The target is the RQC P-site tRNA stabilizing factor.

Target sequence: MRLDKYLKVSRLIKRRTVANEACDAGRVMINGRPAKASADIKPGDSITISFGNREVKVEVLSVQETVRKEEAKEMFRYL

Starting nanobody, numbered sequentially along the chain: QVQLQESGGGLVQAGGSLRLTCALSERLSINTAFGWFRQPPGKEREFVASLFERISLIHYTDSVKGRFTISRDNAENTLYLQMNSLKTEDTAVYYCAAGTSIFATEAEDFDYWGQGTQVTVSS

Here is the predicted structure of the unmutated complex.
């Protein structure tokens, strides 16, 4: 699944344009490497999102094209 | 399902201060985004401030920077908006909101909403 779509479907970054901007700015990493919005995401991947000197890190648990909002928080866990 | 209830609105003179309180009916995880929005008379609801609790990520709309402070009291399970140096253009119904999106600055980023509290700033 595309990284920007995963961020939207999981509701980590709900608006896809914001997710794209974060990727373009180099603020999103997969497994410790900066990632493009088009990068492939799979279960077991680690996503890091940076906001200045702060960051959020999650493990990808599942990838699904469409989920209900209550189910979206089951797609990942915070590290 | 969590319910949000705002209080602390009222009539205040320009230059004055108010503190809005948002009571939550249950505790939410540290991975919660909290927000304040306002709807001025005859205008659309607009973003005021947000707080993503896990990393204390805070955003303000430009017109309130330096005057308003969003904060969270975990022990009392409440969200606050401290409003200082109030202006007549701050007159609005103020809403608190909660959701799970990390970068939450639009109404669609939030899942749960309060009923609103009126703030009126007189000149």
């Amino acid at each position: 699944m595309r990284l920007d779509k995963y961020l939207k479907v999981s509701r980590l970054i709900k608006r896809r344009t914001v997710a794209n901007e974060a990727c373009d700015a180099g603020r999103v990493m997969i497994n410790g490497r900066p990632a493009k919005a088009s990068a492939d995401i799979k279960p077991g991947d680690s996503i890091t999102i940076s906001f200045g000197n702060r960051e959020v890190k999650v493990e990808v648990l599942s990838v699904q094209e469409t989920v209900r909002k209550e189910e979206a928080k089951e797609m990942f866990r915070y590290l | 399902q969590v319910q949000l209830q705002e209080s602390g609105g009222g009539l205040v003179q320009a230059g004055g201060s108010l503190r809005l309180t948002c009571a939550l009916s249950e505790r939410l995880s540290i991975n919660t985004a909290f927000g304040w929005f306002r709807q001025p008379p005859g205008k659309e609801r607009e973003f005021v401030a947000s707080l993503f609790e896990r990393i204390s990520l805070i955003h303000y709309t430009d017109s309130v920077k330096g005057r308003f402070t969003i904060s969270r009291d975990n022990a009392e399970n409440t969200l606050y908006l401290q409003m200082n140096s109030l202006k007549t253009e701050d007159t609005a119904v103020y809403y608190c909101a909660a959701g799970t999106s990390i970068f939450a600055t639009e109404a669609e980023d939030f899942d749960y909403w309060g009923q609103g509290t009126q703030v009126t700033v007189s000149s």

All structures and outcomes below are computed predictions, and none was confirmed by experiment.

## Candidate 1

With Asn31→Gly in CDR1, Ser56→Gly in CDR2 and Glu106→Arg in CDR3, predicted binding was far weaker than for the starting nanobody, which remained the parent sequence. Gly31 only grazed target Tyr78, where asparagine had rested, and Gly56 lost the backbone hydrogen bond to target Arg54. Arg106 still lay against target Arg15, but now brought a like charge close to it. Repulsion and the loosened contacts may both have contributed.

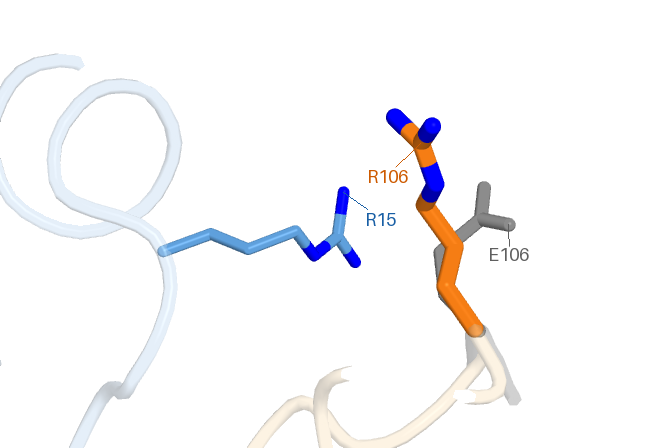
Glu106→Arg beside target Arg15, with the old side chain in gray, the new one in orange and target residues in blue. In every panel, a dashed line is a polar contact in that particular model; the text counts only contacts that most of the models share.

## Candidate 2

The pair Asn31→Val and Asp109→Gln (CDR3) greatly underperformed the parent sequence in silico. The model could not place this nanobody reliably, so its new contacts were unknown. Asp109 had formed a salt bridge with target Arg15, which neutral glutamine cannot reproduce, although the loss of Asn31 beside target Tyr78 may also have mattered.

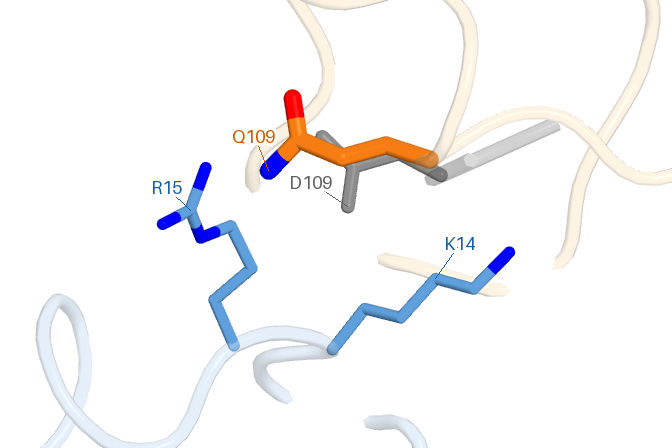
Asp109→Gln with target Lys14 and Arg15.

## Candidate 3

Leu57→Asp in CDR2 and Ile102→Val in CDR3 were together computed to be favorable, and both entered the parent sequence. Asp57 lay against target Phe51, as leucine had. Val102 kept the backbone-to-backbone hydrogen bond with target Leu12 and the contact with Phe51, while trading side-chain contacts with Leu12 and Val56 for one with Ile13.

Nearby, the binder's Phe103 reached target Ile49, Ser101 moved its hydrogen bond from the backbone of target Lys14 to that of Arg11, and Asp111 gained a salt bridge with Arg11. The smaller valine may have let CDR3 settle differently, while aspartate may have suited the basic target surface.

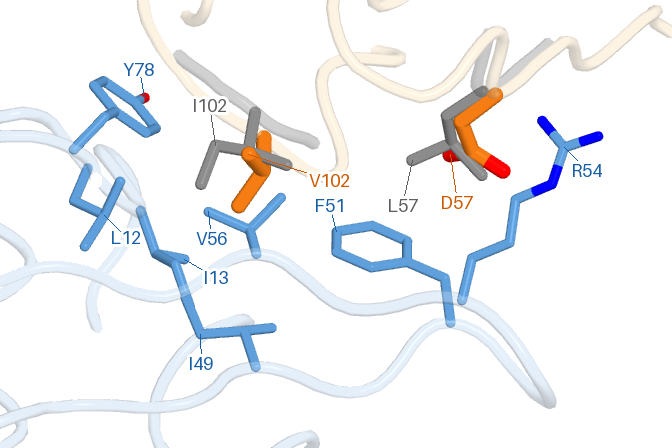
Ile102→Val and Leu57→Asp among target Leu12, Ile13, Ile49, Phe51, Arg54 and Val56.

## Candidate 4

Combining Phe52→Ile in CDR2 with Tyr112→Asp in CDR3 was expected to reduce affinity sharply. Asp112 gained a salt bridge with target Lys69, which tyrosine had only brushed. Ile52, however, lost the phenylalanine's light contact with target Val56 and Tyr78, and the binder's Ile55 and Asp57 came away from target Val56 and Phe51, respectively. The new charge pair apparently could not offset a less settled CDR2.

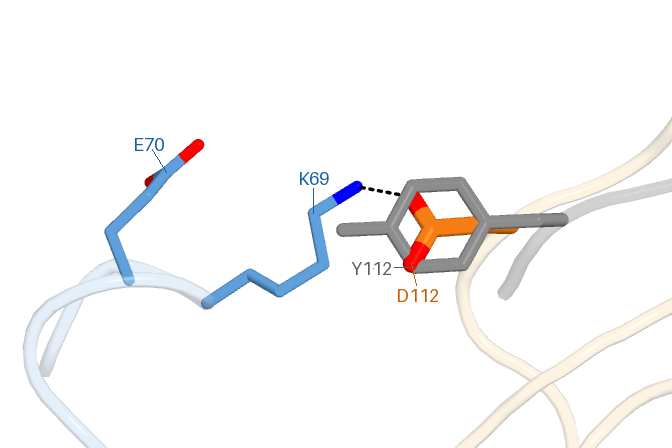
Tyr112→Asp with target Lys69 and Glu70.

## Candidate 5

A candidate carrying Ala33→Ser and Phe34→Tyr in CDR1 and Phe103→Tyr in CDR3 outperformed the parent sequence in silico and replaced it. Neither CDR1 position held a lasting contact with the target, before or after. Tyr103 preserved the ring's contacts with target Ile13, Val18, Ile49 and Phe51, added Ala22, and hydrogen-bonded to Arg27 and the backbone of Ser50. The binder's Phe52 also settled against target Phe51, Val56 and Tyr78.

Tyrosine can fill a hydrophobic site while offering a hydroxyl to polar groups at its rim. That was the likeliest explanation, though indirect help from CDR1 could not be excluded.

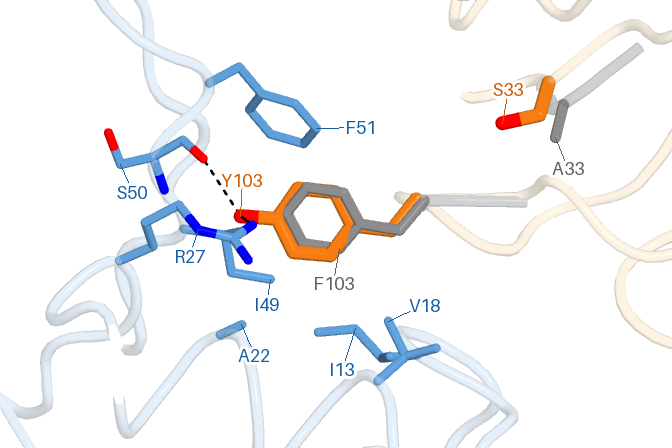
Phe103→Tyr and Ala33→Ser, shown with target Ile13, Val18, Ala22, Arg27, Ile49, Ser50 and Phe51.

## Candidate 6

After Ile55→Val and Asp57→Lys in CDR2 and Phe110→Ile in CDR3, the nanobody was much less likely to bind, by the model. Val55 still touched target Phe51 and Arg54, but lacked isoleucine's contact with Val56 and its backbone hydrogen bond to Arg54. Lys57 stayed against target Phe51 with the charge reversed, perhaps a poor match for nearby Arg54. Ile110 lost a faint contact with target Lys14.

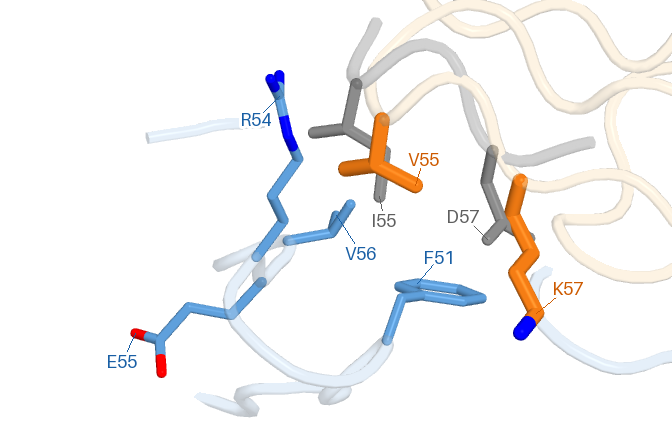
Ile55→Val and Asp57→Lys with target Phe51, Arg54, Glu55 and Val56.

## Candidate 7

Phe52→Ser, Asp57→His and Asp111→Glu (CDR3) together made predicted binding far weaker. No dependable arrangement of the complex emerged. In the parent sequence, Phe52 had covered target Phe51, Val56 and Tyr78, Asp57 had adjoined Phe51, and Asp111 had paired with Lys14 while touching Lys69. Glutamate preserved the charge, so replacing a large aromatic ring with small, polar serine seemed the more disruptive change.

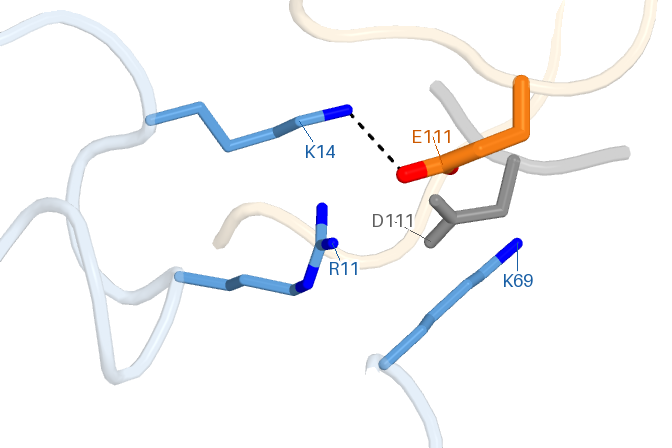
Asp111→Glu with target Arg11, Lys14 and Lys69.

## Candidate 8

The edits Ser56→Gly and Asp111→Asn were computed to be unfavorable. As in candidate 1, Gly56 gave up the backbone hydrogen bond to target Arg54, possibly because glycine makes a loop more flexible. Neutral Asn111 lost the salt bridge with target Lys14 and only skimmed Lys69. This comparison could not separate the two effects.

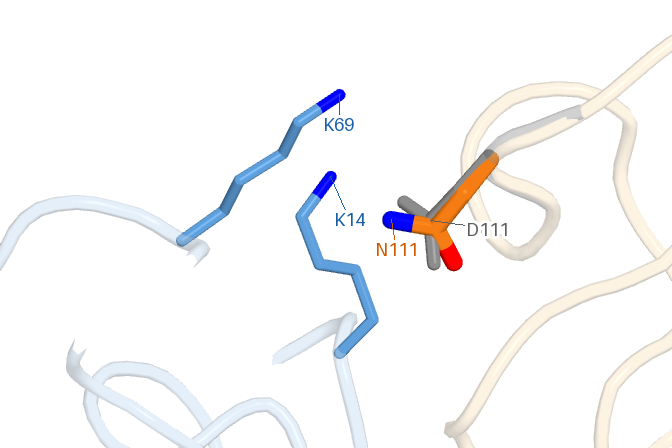
Asp111→Asn with target Lys14 and Lys69.

## Candidate 9

Introducing Ser56→Tyr, Asp109→Thr and Phe110→Ile was expected to reduce affinity greatly. The predicted complex was too uncertain to inspect. Threonine removed the charge that had paired with target Arg15, and tyrosine added bulk where serine's backbone had bonded to target Arg54. Either could have been costly, whereas Phe110 had made only marginal contact with target Lys14.

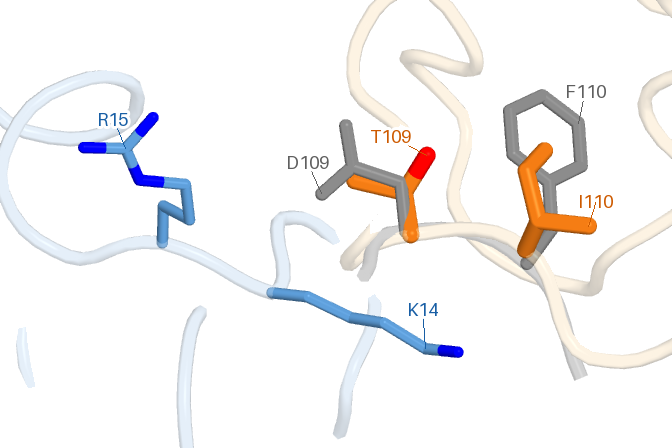
Asp109→Thr and Phe110→Ile with target Lys14 and Arg15.

## Candidate 10

With Ser56→Glu, Asp57→Glu and Thr105→Trp (CDR3), the design underperformed the parent sequence in silico. Glu56 kept the backbone hydrogen bond to target Arg54, and Glu57 remained against Phe51. Trp105 lost threonine's hydrogen bond to target Arg15 and only grazed Arg15 and Val18, while the binder's Val102 slipped off target Ile13. The large ring seemed to offer little in exchange for a well-placed polar group.

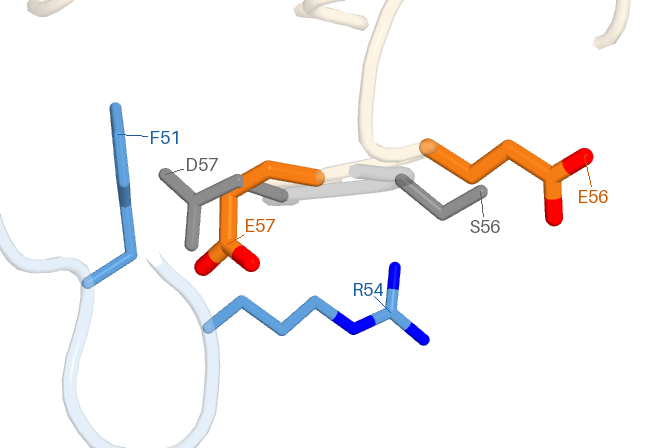
Asp57→Glu and Ser56→Glu with target Phe51 and Arg54.

## Candidate 11

Predicted binding fell steeply with Phe52→Leu, Asp57→Ser and Thr100→Val (CDR3). The model found no convincing way to dock the nanobody. Thr100 had been peripheral, just reaching target Arg11 and Tyr78, while Phe52 and Asp57 had both met target Phe51. Leucine is hydrophobic but lacks a flat ring, so it may have fitted poorly among the target's aromatics. The lost charge at position 57 was another possible cost.

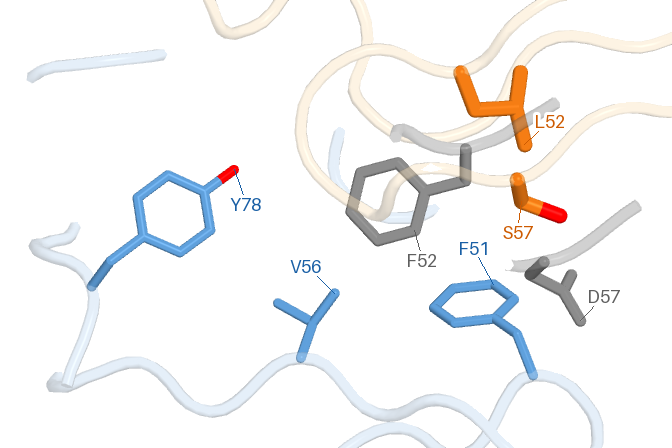
Phe52→Leu and Asp57→Ser with target Phe51, Val56 and Tyr78.

## Candidate 12

Ser56→Lys together with Ser101→Asn (CDR3) was computed to be strongly unfavorable. Lys56 lost the backbone hydrogen bond to target Arg54 and added positive charge in its vicinity. Asn101 touched target Ile13 as well as Lys14, but bonded to the backbone of Lys14 where serine had used Arg11. The binder's Tyr103 also left target Ala22, suggesting that the larger side chain had nudged CDR3.

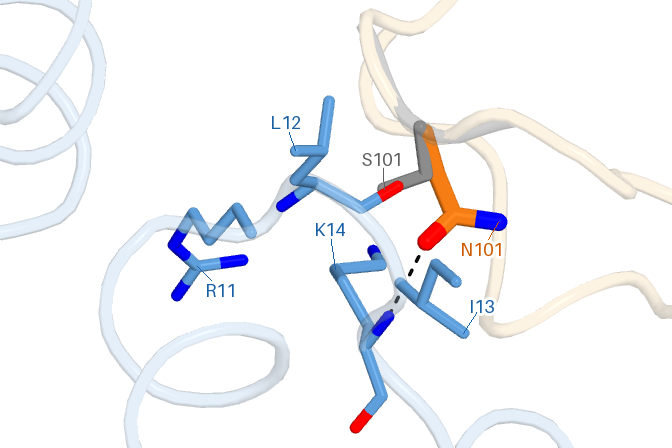
Ser101→Asn with target Arg11, Leu12, Ile13 and Lys14.

## Candidate 13

The set Asp57→Val, Val102→Met and Glu108→Trp (CDR3) left the nanobody far less likely to bind, by the model. Val57 still met target Phe51. Met102 kept the backbone bond with target Leu12 but exchanged Ile13 for Val56, and Trp108 kept its backbone bond to target Lys14 but lost contact with Arg15.

The binder's Phe52 came away from target Phe51 and Val56, and Tyr103 from Ile49. The longer methionine may have crowded these neighbors, and the other edits removed acidic groups facing a basic surface.

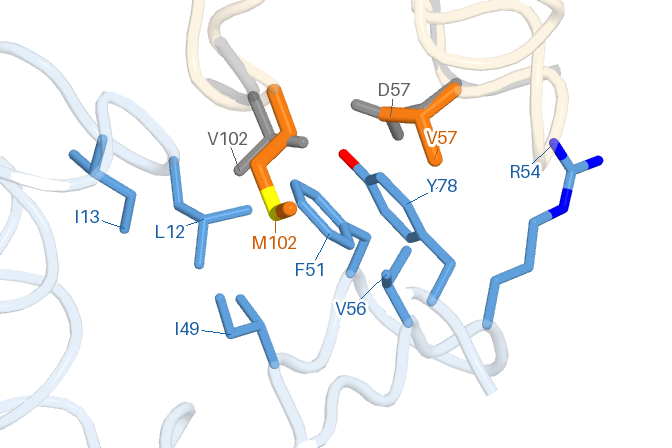
Val102→Met and Asp57→Val among target Leu12, Ile13, Ile49, Phe51, Arg54 and Val56.

## Candidate 14

A candidate with Phe52→Met, Val102→Met and Glu108→Gln fell far short of the parent sequence in silico. Its position on the target was unresolved. Phe52 and Val102 had both rested on target Phe51, and flexible methionines may have been poor substitutes for their more rigid shapes. Glutamine also removed a negative charge beside target Lys14 and Arg15.

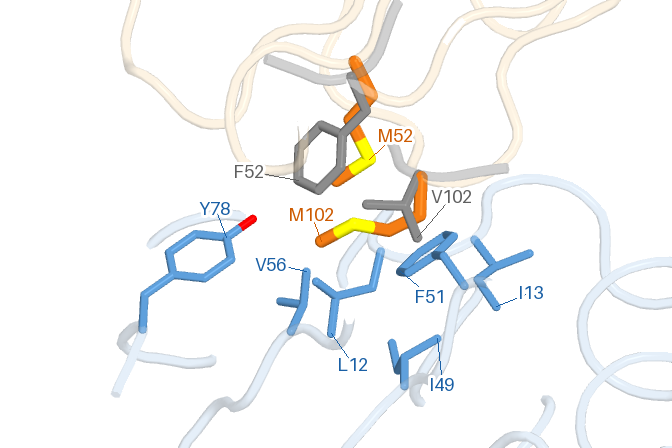
Val102→Met and Phe52→Met among target Leu12, Ile13, Ile49, Phe51, Val56 and Tyr78.

## Candidate 15

For Ser101→Ala with Asp111→Thr, predicted binding was much weaker. Lacking a hydroxyl, Ala101 lost the hydrogen bond to the backbone of target Arg11 and sat only loosely by Arg11, Leu12 and Lys14. Thr111 still touched target Lys69 but could not form the salt bridge with Lys14. The binder's Phe52, Val102 and Tyr103 also shed contacts, consistent with Ser101 helping to position the loop.

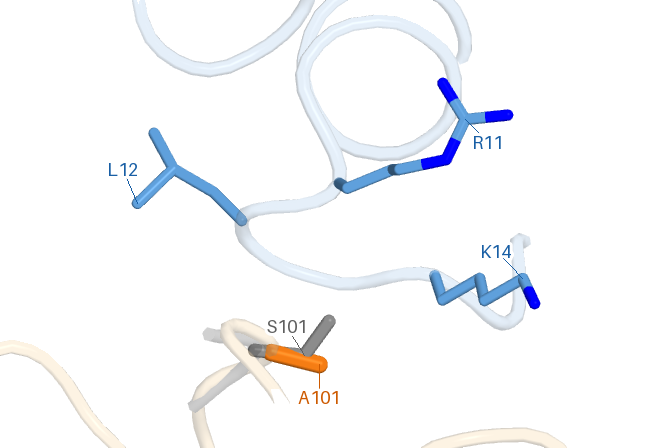
Ser101→Ala with target Arg11, Leu12 and Lys14.

## Candidate 16

Glu106→Met and Asp109→Asn were jointly expected to cause a large drop in affinity. No trustworthy binding geometry was obtained. Both original side chains had lain against target Arg15, with Asp109 forming a salt bridge. Because asparagine nearly matches aspartate in shape, the result suggested that this patch needed negative charge.

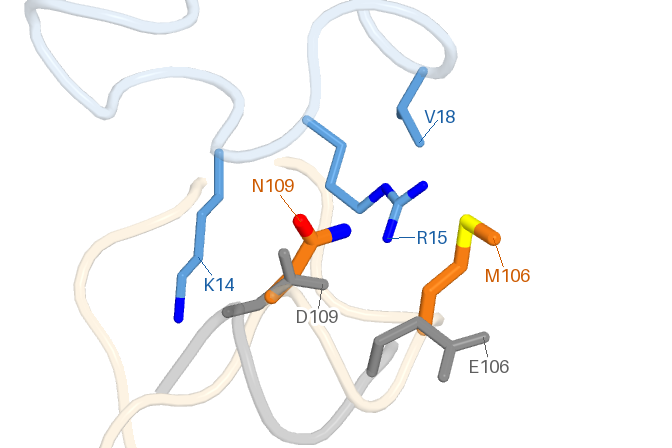
Asp109→Asn and Glu106→Met with target Lys14, Arg15 and Val18.

## Candidate 17

The CDR2 edits Arg54→Tyr and Ser56→Arg were computed to be highly unfavorable. The model again failed to settle on a complex. The binder's Arg54 had leaned on target Tyr78 and hydrogen-bonded to the backbone of Leu79, a combination tyrosine might not reproduce. Arg56 meanwhile put a positive charge at the position that had bonded to the target's own Arg54.

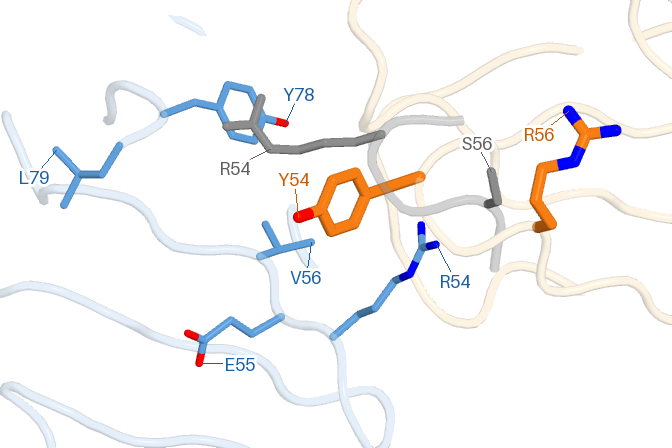
The binder's Arg54→Tyr and Ser56→Arg with target Arg54, Glu55, Val56, Tyr78 and Leu79.

## Candidate 18

With Glu53→Trp in CDR2 and Asp111→Asn, predicted binding was stronger, and both edits joined the parent sequence. Position 53 had no persistent target contact as either residue. Asn111 lost the salt bridge with target Lys14 and only brushed Arg11 and Lys69, but the binder's Glu108 took over that salt bridge in place of its backbone hydrogen bond to Lys14.

Asp111→Asn had also appeared in candidate 8, so its accompanying edit evidently mattered. The handover at target Lys14 may have made Asp111 dispensable, but the contacts did not explain any benefit from Trp53.

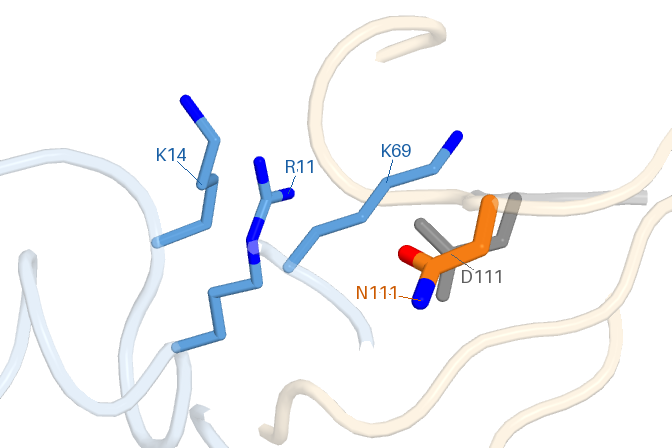
Asp111→Asn with target Arg11, Lys14 and Lys69.

## Candidate 19

Ile55→Leu, Val102→Ile and Tyr103→Asn together underperformed the parent sequence by a wide margin in silico. The nanobody could not be positioned with confidence. All the edited residues had touched target Phe51. Leucine and isoleucine were conservative changes, and Ile102 had been tolerated in the starting design. The probable main cost was Asn103, too small and polar to replace a ring spanning target Ile13, Val18, Ala22 and Ile49.

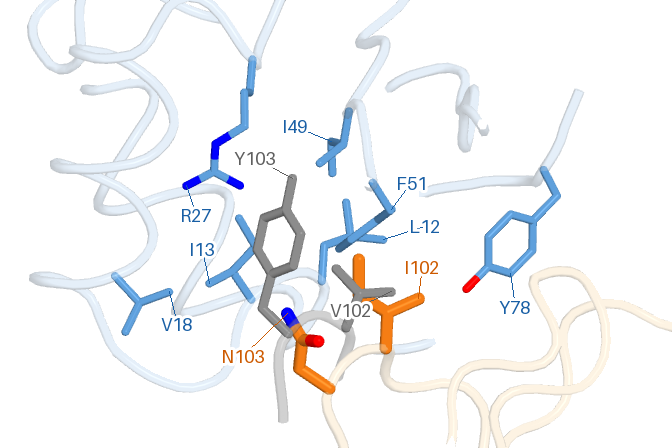
Tyr103→Asn and Val102→Ile among target Leu12, Ile13, Val18, Arg27, Ile49 and Phe51.

## The resulting design

Candidate 18 was the best overall, with a confidently modelled interface and far stronger predicted binding than the starting nanobody. It carried Ala33→Ser, Phe34→Tyr, Glu53→Trp, Leu57→Asp, Ile102→Val, Phe103→Tyr and Asp111→Asn.

Final sequence: QVQLQESGGGLVQAGGSLRLTCALSERLSINTSYGWFRQPPGKEREFVASLFWRISDIHYTDSVKGRFTISRDNAENTLYLQMNSLKTEDTAVYYCAAGTSVYATEAEDFNYWGQGTQVTVSS

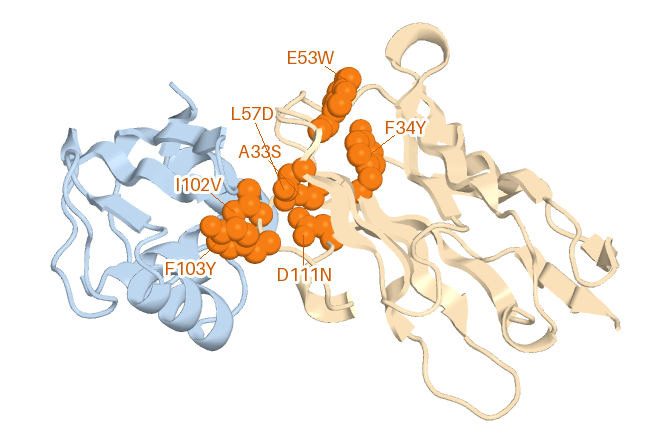
The whole final complex, with the target in pale blue, the binder in pale orange and side chains that differ from the start as orange spheres.

## What the predictions favored

Since edits always came in groups, preferences at single positions remained inferences. Around target Phe51, the predictions favored a close hydrophobic fit from the binder's aromatic Phe52, branched Ile55 and compact Val102. Tyr103 extended this patch while hydrogen-bonding to target Arg27 and the Ser50 backbone.

The basic target residues favored acidic partners: Asp109 and Glu106 at Arg15, Glu108 at Lys14, and Asp57, which formed a salt bridge with target Arg54 in the final complex. Small polar residues suited binder positions 56, 101 and 105, which hydrogen-bonded to target Arg54, Arg11 and Arg15, respectively. The binder's Asn31 and Arg54 held the edge at target Tyr78.

The predictions argued against removing the ring at binder position 52 or 103, placing methionine at 102, neutralizing Asp109, or adding positive charge at 56, 57 or 106. They favored keeping the hydrophobic center and the charge pairing at target Arg15 intact over gaining a peripheral salt bridge.